Researcher: This site on 2-keto-4-pentenoate hydratase from Pseudonocardiaceae mixes greasy side chains and exposed glycines with charged residues. How does a 69-residue minibinder cover the first two while accommodating the charges?

The target is: MTHVAEKTTPRGYRLSAPGGPVVAVHSDALVTSPVPLAAVSAARLRPSVAVLLGRELAAGAPPGAVERAIGAAFVAVEVSDPDGGPARFVLGERAVELPLGGPLTLWQTGTDAEVTQPESFGDLVTRVGAAAGEAGGLPPGAIVLVGPIRPGAGLPARPGTVQLWGPGFATVIVAITSGEEAGA

The starting binder is: MKISKKLNKEEAREHVKGLKEFLEYLKGQDKVSPIDKRLFLVFIDVVYNAYPGDDFDFDEFYEEQDKLK

Modelled complex:
Amino acid sequence: MTHVAEKTTPRGYRLSAPGGPVVAVHSDALVTSPVPLAAVSAARLRPSVAVLLGRELAAGAPPGAVERAIGAAFVAVEVSDPDGGPARFVLGERAVELPLGGPLTLWQTGTDAEVTQPESFGDLVTRVGAAAGEAGGLPPGAIVLVGPIRPGAGLPARPGTVQLWGPGFATVIVAITSGEEAGA
Amino acid sequence: MKISKKLNKEEAREHVKGLKEFLEYLKGQDKVSPIDKRLFLVFIDVVYNAYPGDDFDFDEFYEEQDKLK
């Protein structure tokens, strides 16, 4: 797999829902905490899984080949605006084993607001394969960001702290800040 | 970094090839994001820890990772 030019070659692909579109992402989609919001934001926070490919994955690869191409996986907090701004992802710092040991829970710290999303390894494998299909193959090091299997999973993004947790991985803590900062 | 993955020798060789290709991609960038630098380190660790035996020296990859800008 050959990269043409860094500005025209996506860093990876995002698949927000089963059967949904495969959307290219660039390096600036991968961010660290804290994540600032626009002053008036409709962004939502969703649990996600990021797959880092360890070897080339051909378009049309069968599920077994997709599984073997996974080099590392991470849990992630997705920050996305349904009105079309670019999605941003905060990855957990440590690789996790797949399949995950249970559902992912995203919790707005100190509140009753939480969402729990079941995990499906079969769906993950299917969507990573779909990303390779759309891309015409994926090189080693490509990232595939796989969103929840349920429509509408997520929390309204608000300034504060969120935690992504579940069995088998260290809790991911993300600070969300106001884009105005002074008004927060 | 805790990583738990079992690779057979052929899988490990393919992932070593993948490390080389990802490194070349990163070296081709004008600037490597801190996140991509960390992802390469994690990838090296995963392959290193899952590599069958001790007949391959990963020091080159760690040194190259440290030099990424």

Modeller: Every structure and binding effect here is a computed prediction, not a measurement. The starting binder, our initial reference, meets the site with two helices, the first carrying F22 and the second I35, L39, V42 and F43.

Researcher: Quick check on K2I/E11I/G18A: gain, loss or wash?

Modeller: A large predicted loss, with no reliable pose. The original residues only graze the target: K2 near its E97, E11 near its R55 and R68, and G18 near its G54 and P140. Removing complementary charges or crowding the glycine's space could matter, but such faint contacts settle nothing.

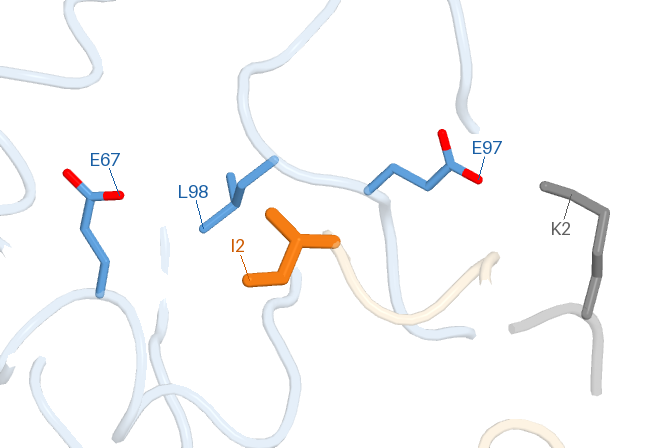
K2I overlaid on the reference pose near target E67, E97 and L98, with the old side chain gray, the new orange and target residues blue. Throughout, dashed lines are the polar contacts of just the one model drawn; the text goes by what most predictions agree on, which may be fewer bonds.

Researcher: Is I3V/F22L/L39F neutral for binding?

Modeller: No, it is predicted to be very detrimental, leaving no convincing complex. In the reference, F22 lies against target R11, L52 and G141, and L39 against target F74, L91 and I143. The swaps stay hydrophobic, so shape may be the problem.

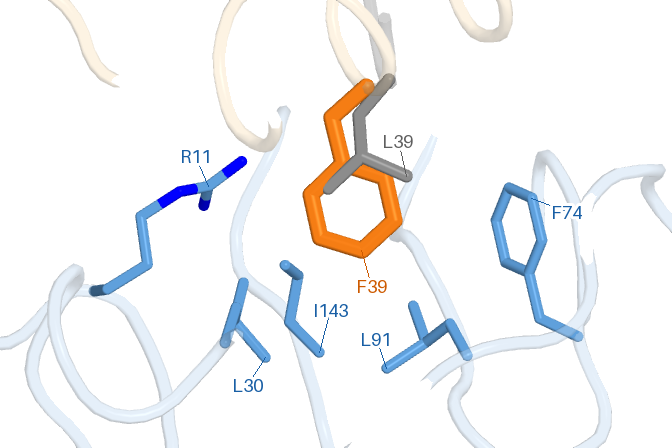
L39F among target R11, L30, F74, L91 and I143.

Researcher: Is H15K/I35H/V46I favourable?

Modeller: No, strongly unfavourable in the prediction, and the pose moves. Binder position 15 trades packing on target G54 for a hydrogen bond to the I70 backbone, while I46 makes only glancing contact. I35 covers target L30, V31 and T32, but the more polar histidine keeps only L30. Binder K17 also ends up near target R55, a possible repulsion.

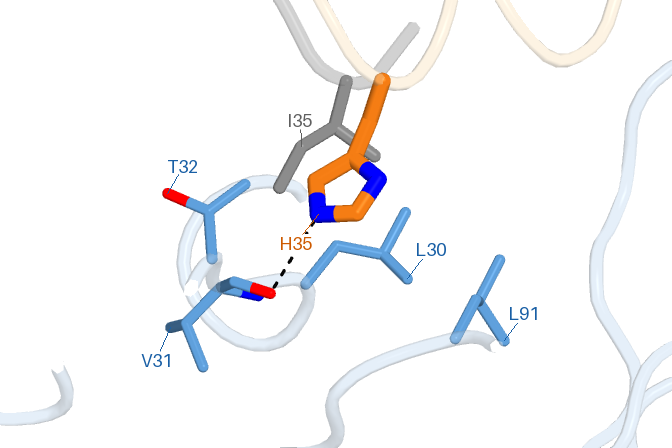
I35H beside target L30, V31, T32 and L91.

Researcher: G18Y/E21L/V42L: gain, loss or wash?

Modeller: A heavy computed loss, with no dependable placement. Binder G18 and E21 normally sit by target P140, and V42 rests on target F74. Tyrosine and leucine may be too bulky at 18 and 42, though no swap is isolated.

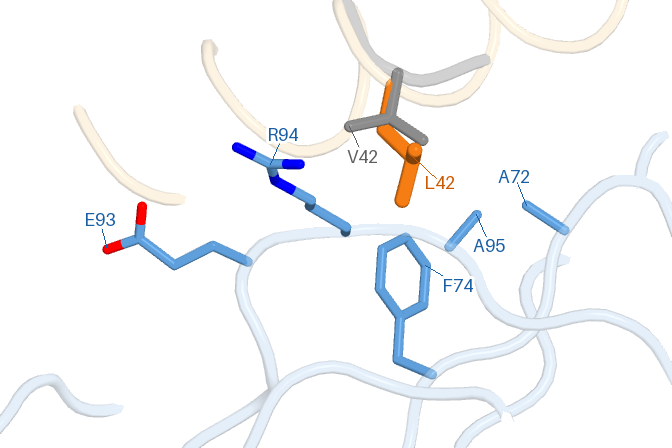
V42L overlaid on the reference pose near target A72, F74 and E93.

Researcher: Does K5F/H15Y/F22W leave binding unchanged?

Modeller: No, it is predicted to be far worse. Binder F5 finds no stable partner. Y15 leaves histidine's contact with target G54 to lie on R55 and hydrogen-bond to the R68 backbone. W22 keeps target L52 and G141 but loses R11, so the larger ring may fit poorly.

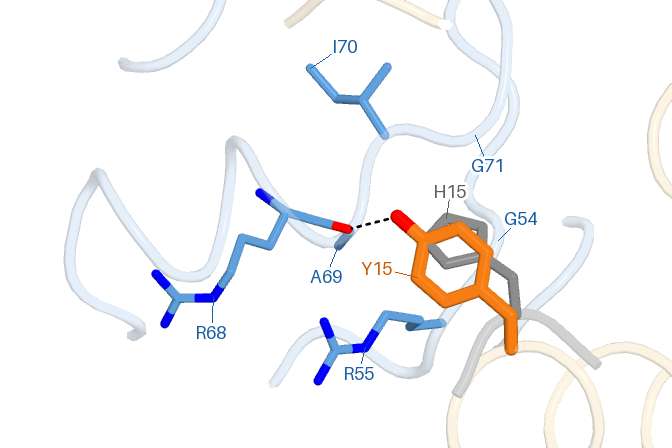
H15Y near target G54, R55 and R68.

Researcher: Does M1K/S4F/F22K favour binding?

Modeller: No, the prediction is much poorer. K22 replaces aromatic packing with a positive charge near target R11, which plausibly repels it. The binder shifts, and its H15, E21 and D36 lose their packing. K1 has no lasting contact, and F4 only brushes target I70 and G71.

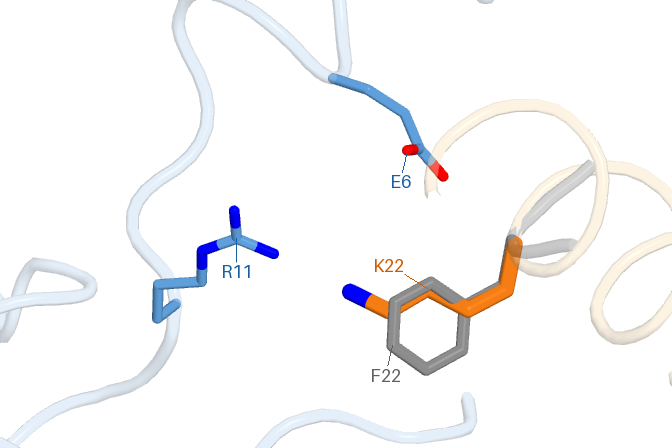
F22K near target E6 and R11, with the old binder overlaid on the new pose.

Researcher: What about I3L/K5F/H15Y: gain, loss or wash?

Modeller: A predicted gain, and it becomes the reference. Y15 keeps target G54, adds R55 and hydrogen-bonds to the R68 backbone, a job suited to a ring tipped with a hydroxyl. Binder F5 now rests on target R68, E11 forms a salt bridge with that arginine, and L3 skims target I70 and G71. K5F/H15Y also appears in the unsuccessful F22W design, which casts suspicion on the tryptophan, although I3L differs too.

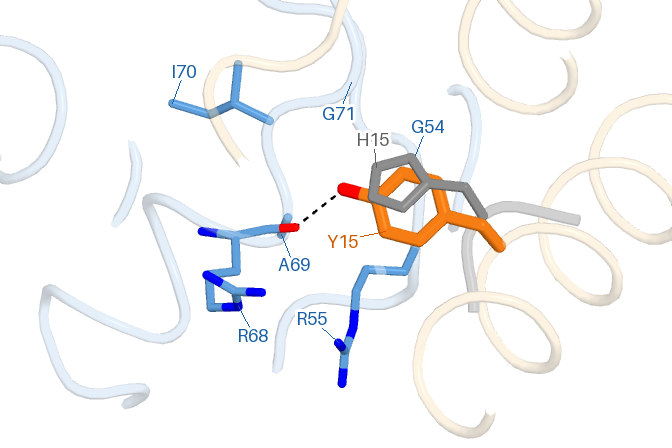
H15Y alongside target G54, R55, R68 and I70.

Researcher: Is E11R/R38N/L39M a neutral change?

Modeller: No, it is expected to be very harmful, and no trustworthy pose emerges. E11R reverses the charge facing target R68. Asparagine may be too short for R38's hydrogen bond to the target's E93 backbone, and methionine may fill L39's hydrophobic seat less well.

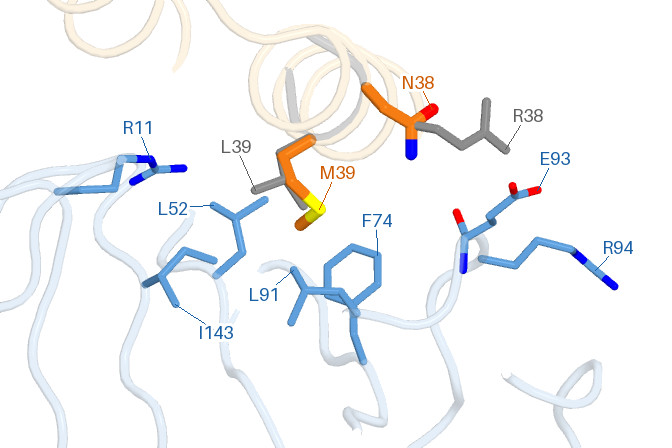
L39M/R38N overlaid on the reference pose near target F74, L91, E93 and I143.

Researcher: Is S4N/K17E/F43L a favourable change?

Modeller: Yes, favourable in the prediction, so these swaps join I3L/K5F/H15Y in the reference. L43 keeps phenylalanine's contacts with target L52 and G54 and adds G71, while binder L39 now reaches target L52. The smaller side chain may let the helix settle closer. Positions 4 and 17 have no steady contact before or after, but E17 could suit the target's arginines from a distance, so credit remains uncertain.

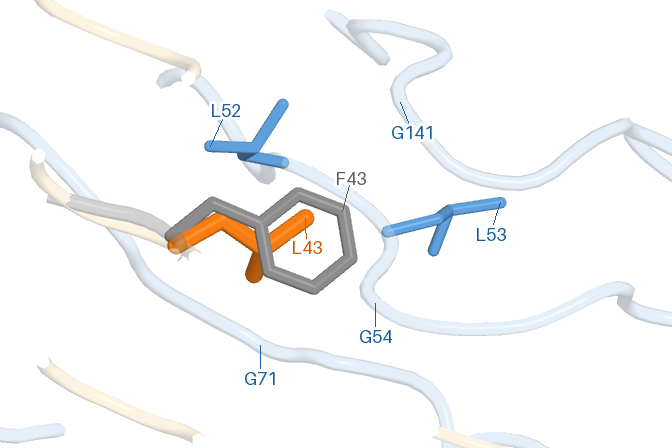
F43L beside target L52, G54 and G71.

Researcher: Is I35M/R38A/L43I a gain, a loss or a wash?

Modeller: A large modelled loss, with a displaced pose. M35 holds target L30 but lets go of V31 and T32, as histidine does, suggesting that isoleucine's branched shape matters. A38 cannot make arginine's hydrogen bond to the target's E93 backbone. I43 adds target A72, and binder E14 takes over the R68 salt bridge from E11, but these evidently do not compensate.

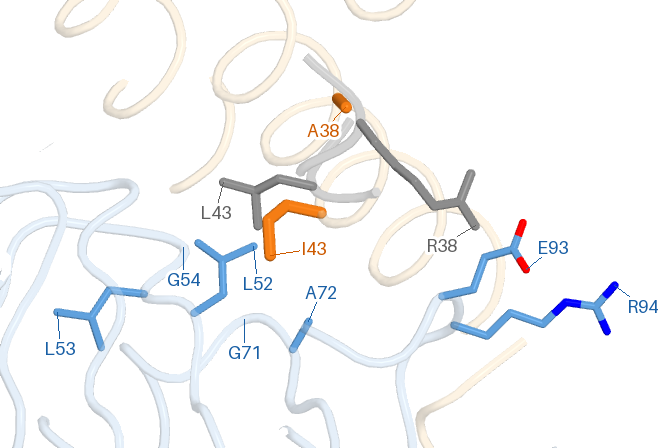
L43I/R38A near target L52, G54, A72 and E93.

Researcher: Is E21T/V46N/Y48K neutral?

Modeller: Yes, predicted to be about neutral, so the reference stands. T21 lies on target P140 as glutamate does. N46 turns valine's faint touch on target G71 into a backbone hydrogen bond, perhaps only repaying the cost of shedding water. Position 48 has no steady contact, and target L52 passes from binder L43 to F22.

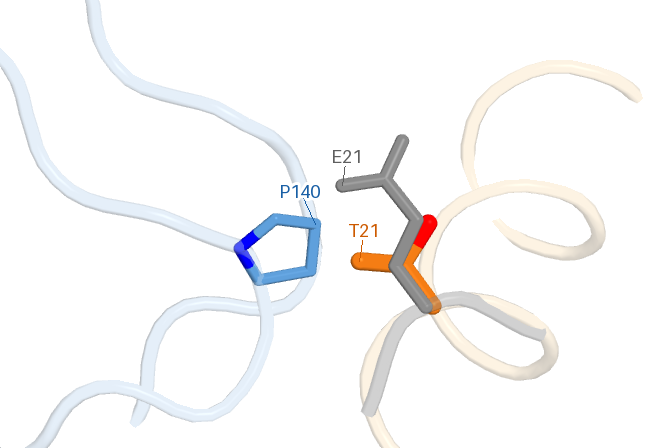
E21T next to target P140.

Researcher: Does L19M/E21T/V42T help binding?

Modeller: It is predicted neither to help nor to harm, and is not kept. T42 has roughly valine's shape and still meets target F74. T21 retains target P140, and M19 just reaches target G54. Binder D36 loses its packing on target R11, and L43 on L52, without evident cost.

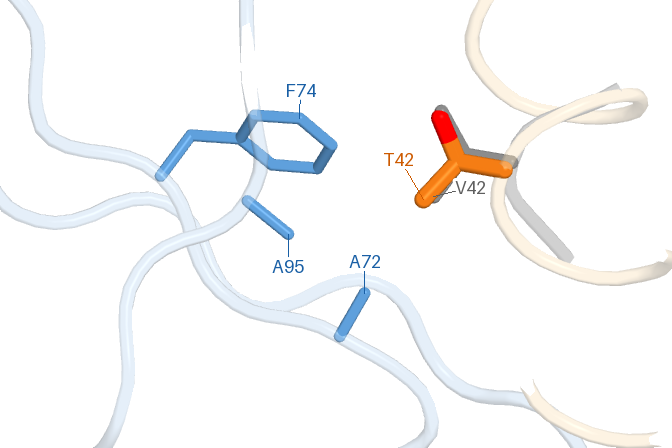
V42T near target A72, F74 and A95.

Researcher: R13Q/E21T/V46N: gain, loss or wash?

Modeller: A computed wash, leaving the reference in place. Neither residue at binder position 13 engages the target steadily, and T21 and N46 repeat their contacts with target P140 and G71. Binder E11's salt bridge to target R68 disappears, so that pair seems dispensable.

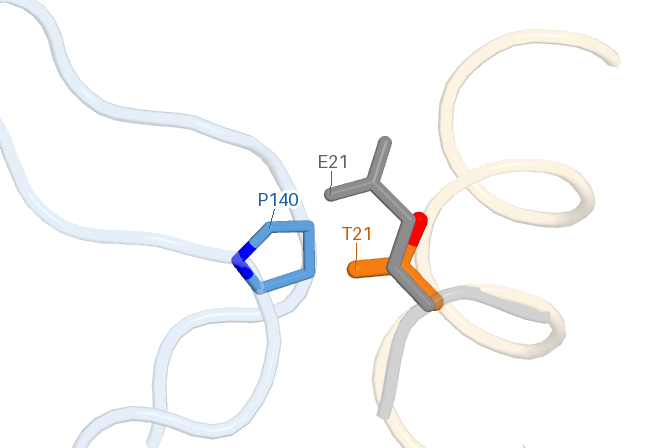
E21T against target P140.

Researcher: Is L3M/F5Q/V46Y neutral for binding?

Modeller: Yes, roughly neutral as modelled, so it is not adopted. Binder position 3 moves from target G71 to E97, while Y46 packs against G71, which valine only grazes. Q5 gives up what is by now a marginal contact with target R68, and E11's bridge goes again. This edge of the interface appears forgiving.

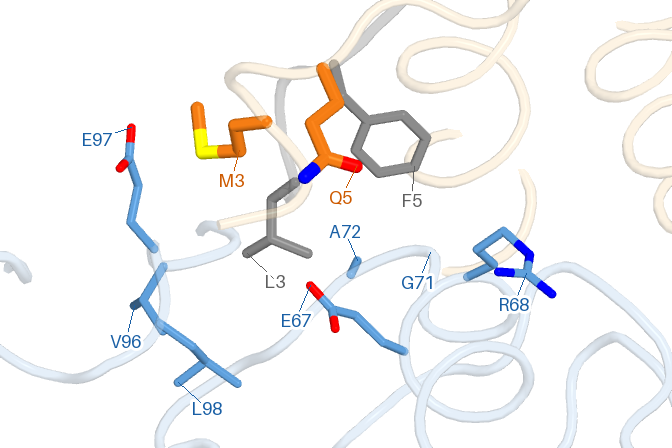
L3M/F5Q near target R68, G71 and E97.

Researcher: Is E14L/D36Q/V42D favourable?

Modeller: No, it is predicted to be severely unfavourable, with no credible pose. The swaps remove the acids that pair with target R55 and R11, and put a carboxylate where valine meets target F74. Burying a charge there would probably cost much more than threonine's hydroxyl does, but any of these swaps could be responsible.

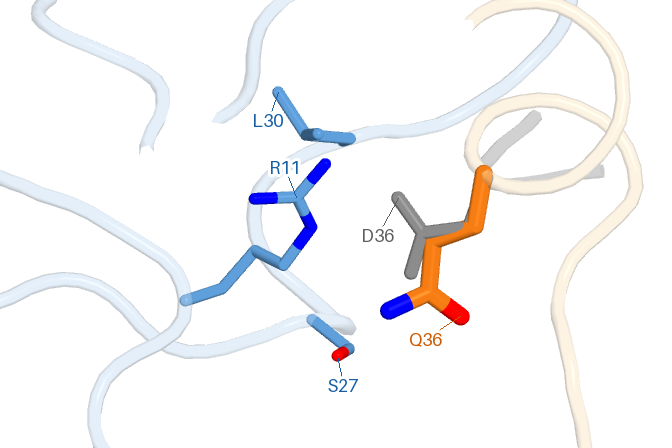
D36Q overlaid on the reference pose near target R11, S27 and L30.

Researcher: Which design is best overall?

Modeller: The one carrying I3L/K5F/H15Y and S4N/K17E/F43L. It is predicted to bind better than the start, with a confidently modelled interface.

Its sequence is: MKLNFKLNKEEAREYVEGLKEFLEYLKGQDKVSPIDKRLFLVLIDVVYNAYPGDDFDFDEFYEEQDKLK

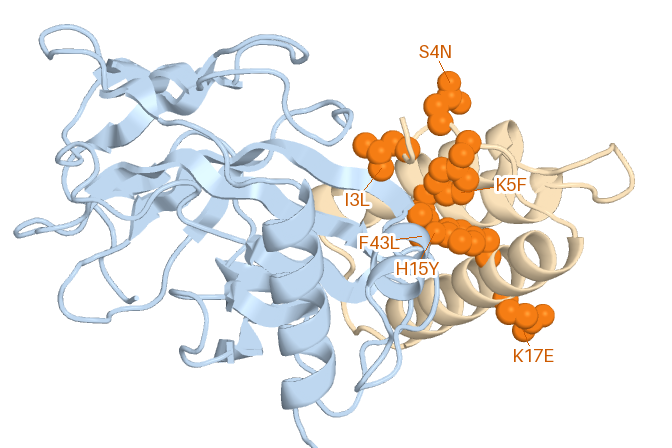
The whole final complex, with the target pale blue, the binder pale orange and side chains that differ from the start as orange spheres.

Researcher: So what does this target want from a binder?

Modeller: The predictions favour a closely fitted hydrophobic core, though grouped swaps make each preference an inference. On the binder's second helix, that means branched I35 on target L30, V31 and T32, leucine at 39 among target L52, F74, L91 and I143, valine or threonine at 42 against target F74, and leucine at 43 over target L52, G54 and G71. On the first helix, they favour phenylalanine at 22 against target R11 and G141, and tyrosine at 15 spanning target G54, R55 and the R68 backbone.

Around that core, they favour acids at binder 14 and 36 for target R55 and R11, and arginine at 38 for the target's E93 backbone. Binder positions 3, 5, 21 and 46 accept some variety. The computed results argue against positive charges facing the target's arginines, a charge against its F74, extra bulk at binder 18, 22, 39 or 42, and assuming that one hydrophobic side chain can stand in for another.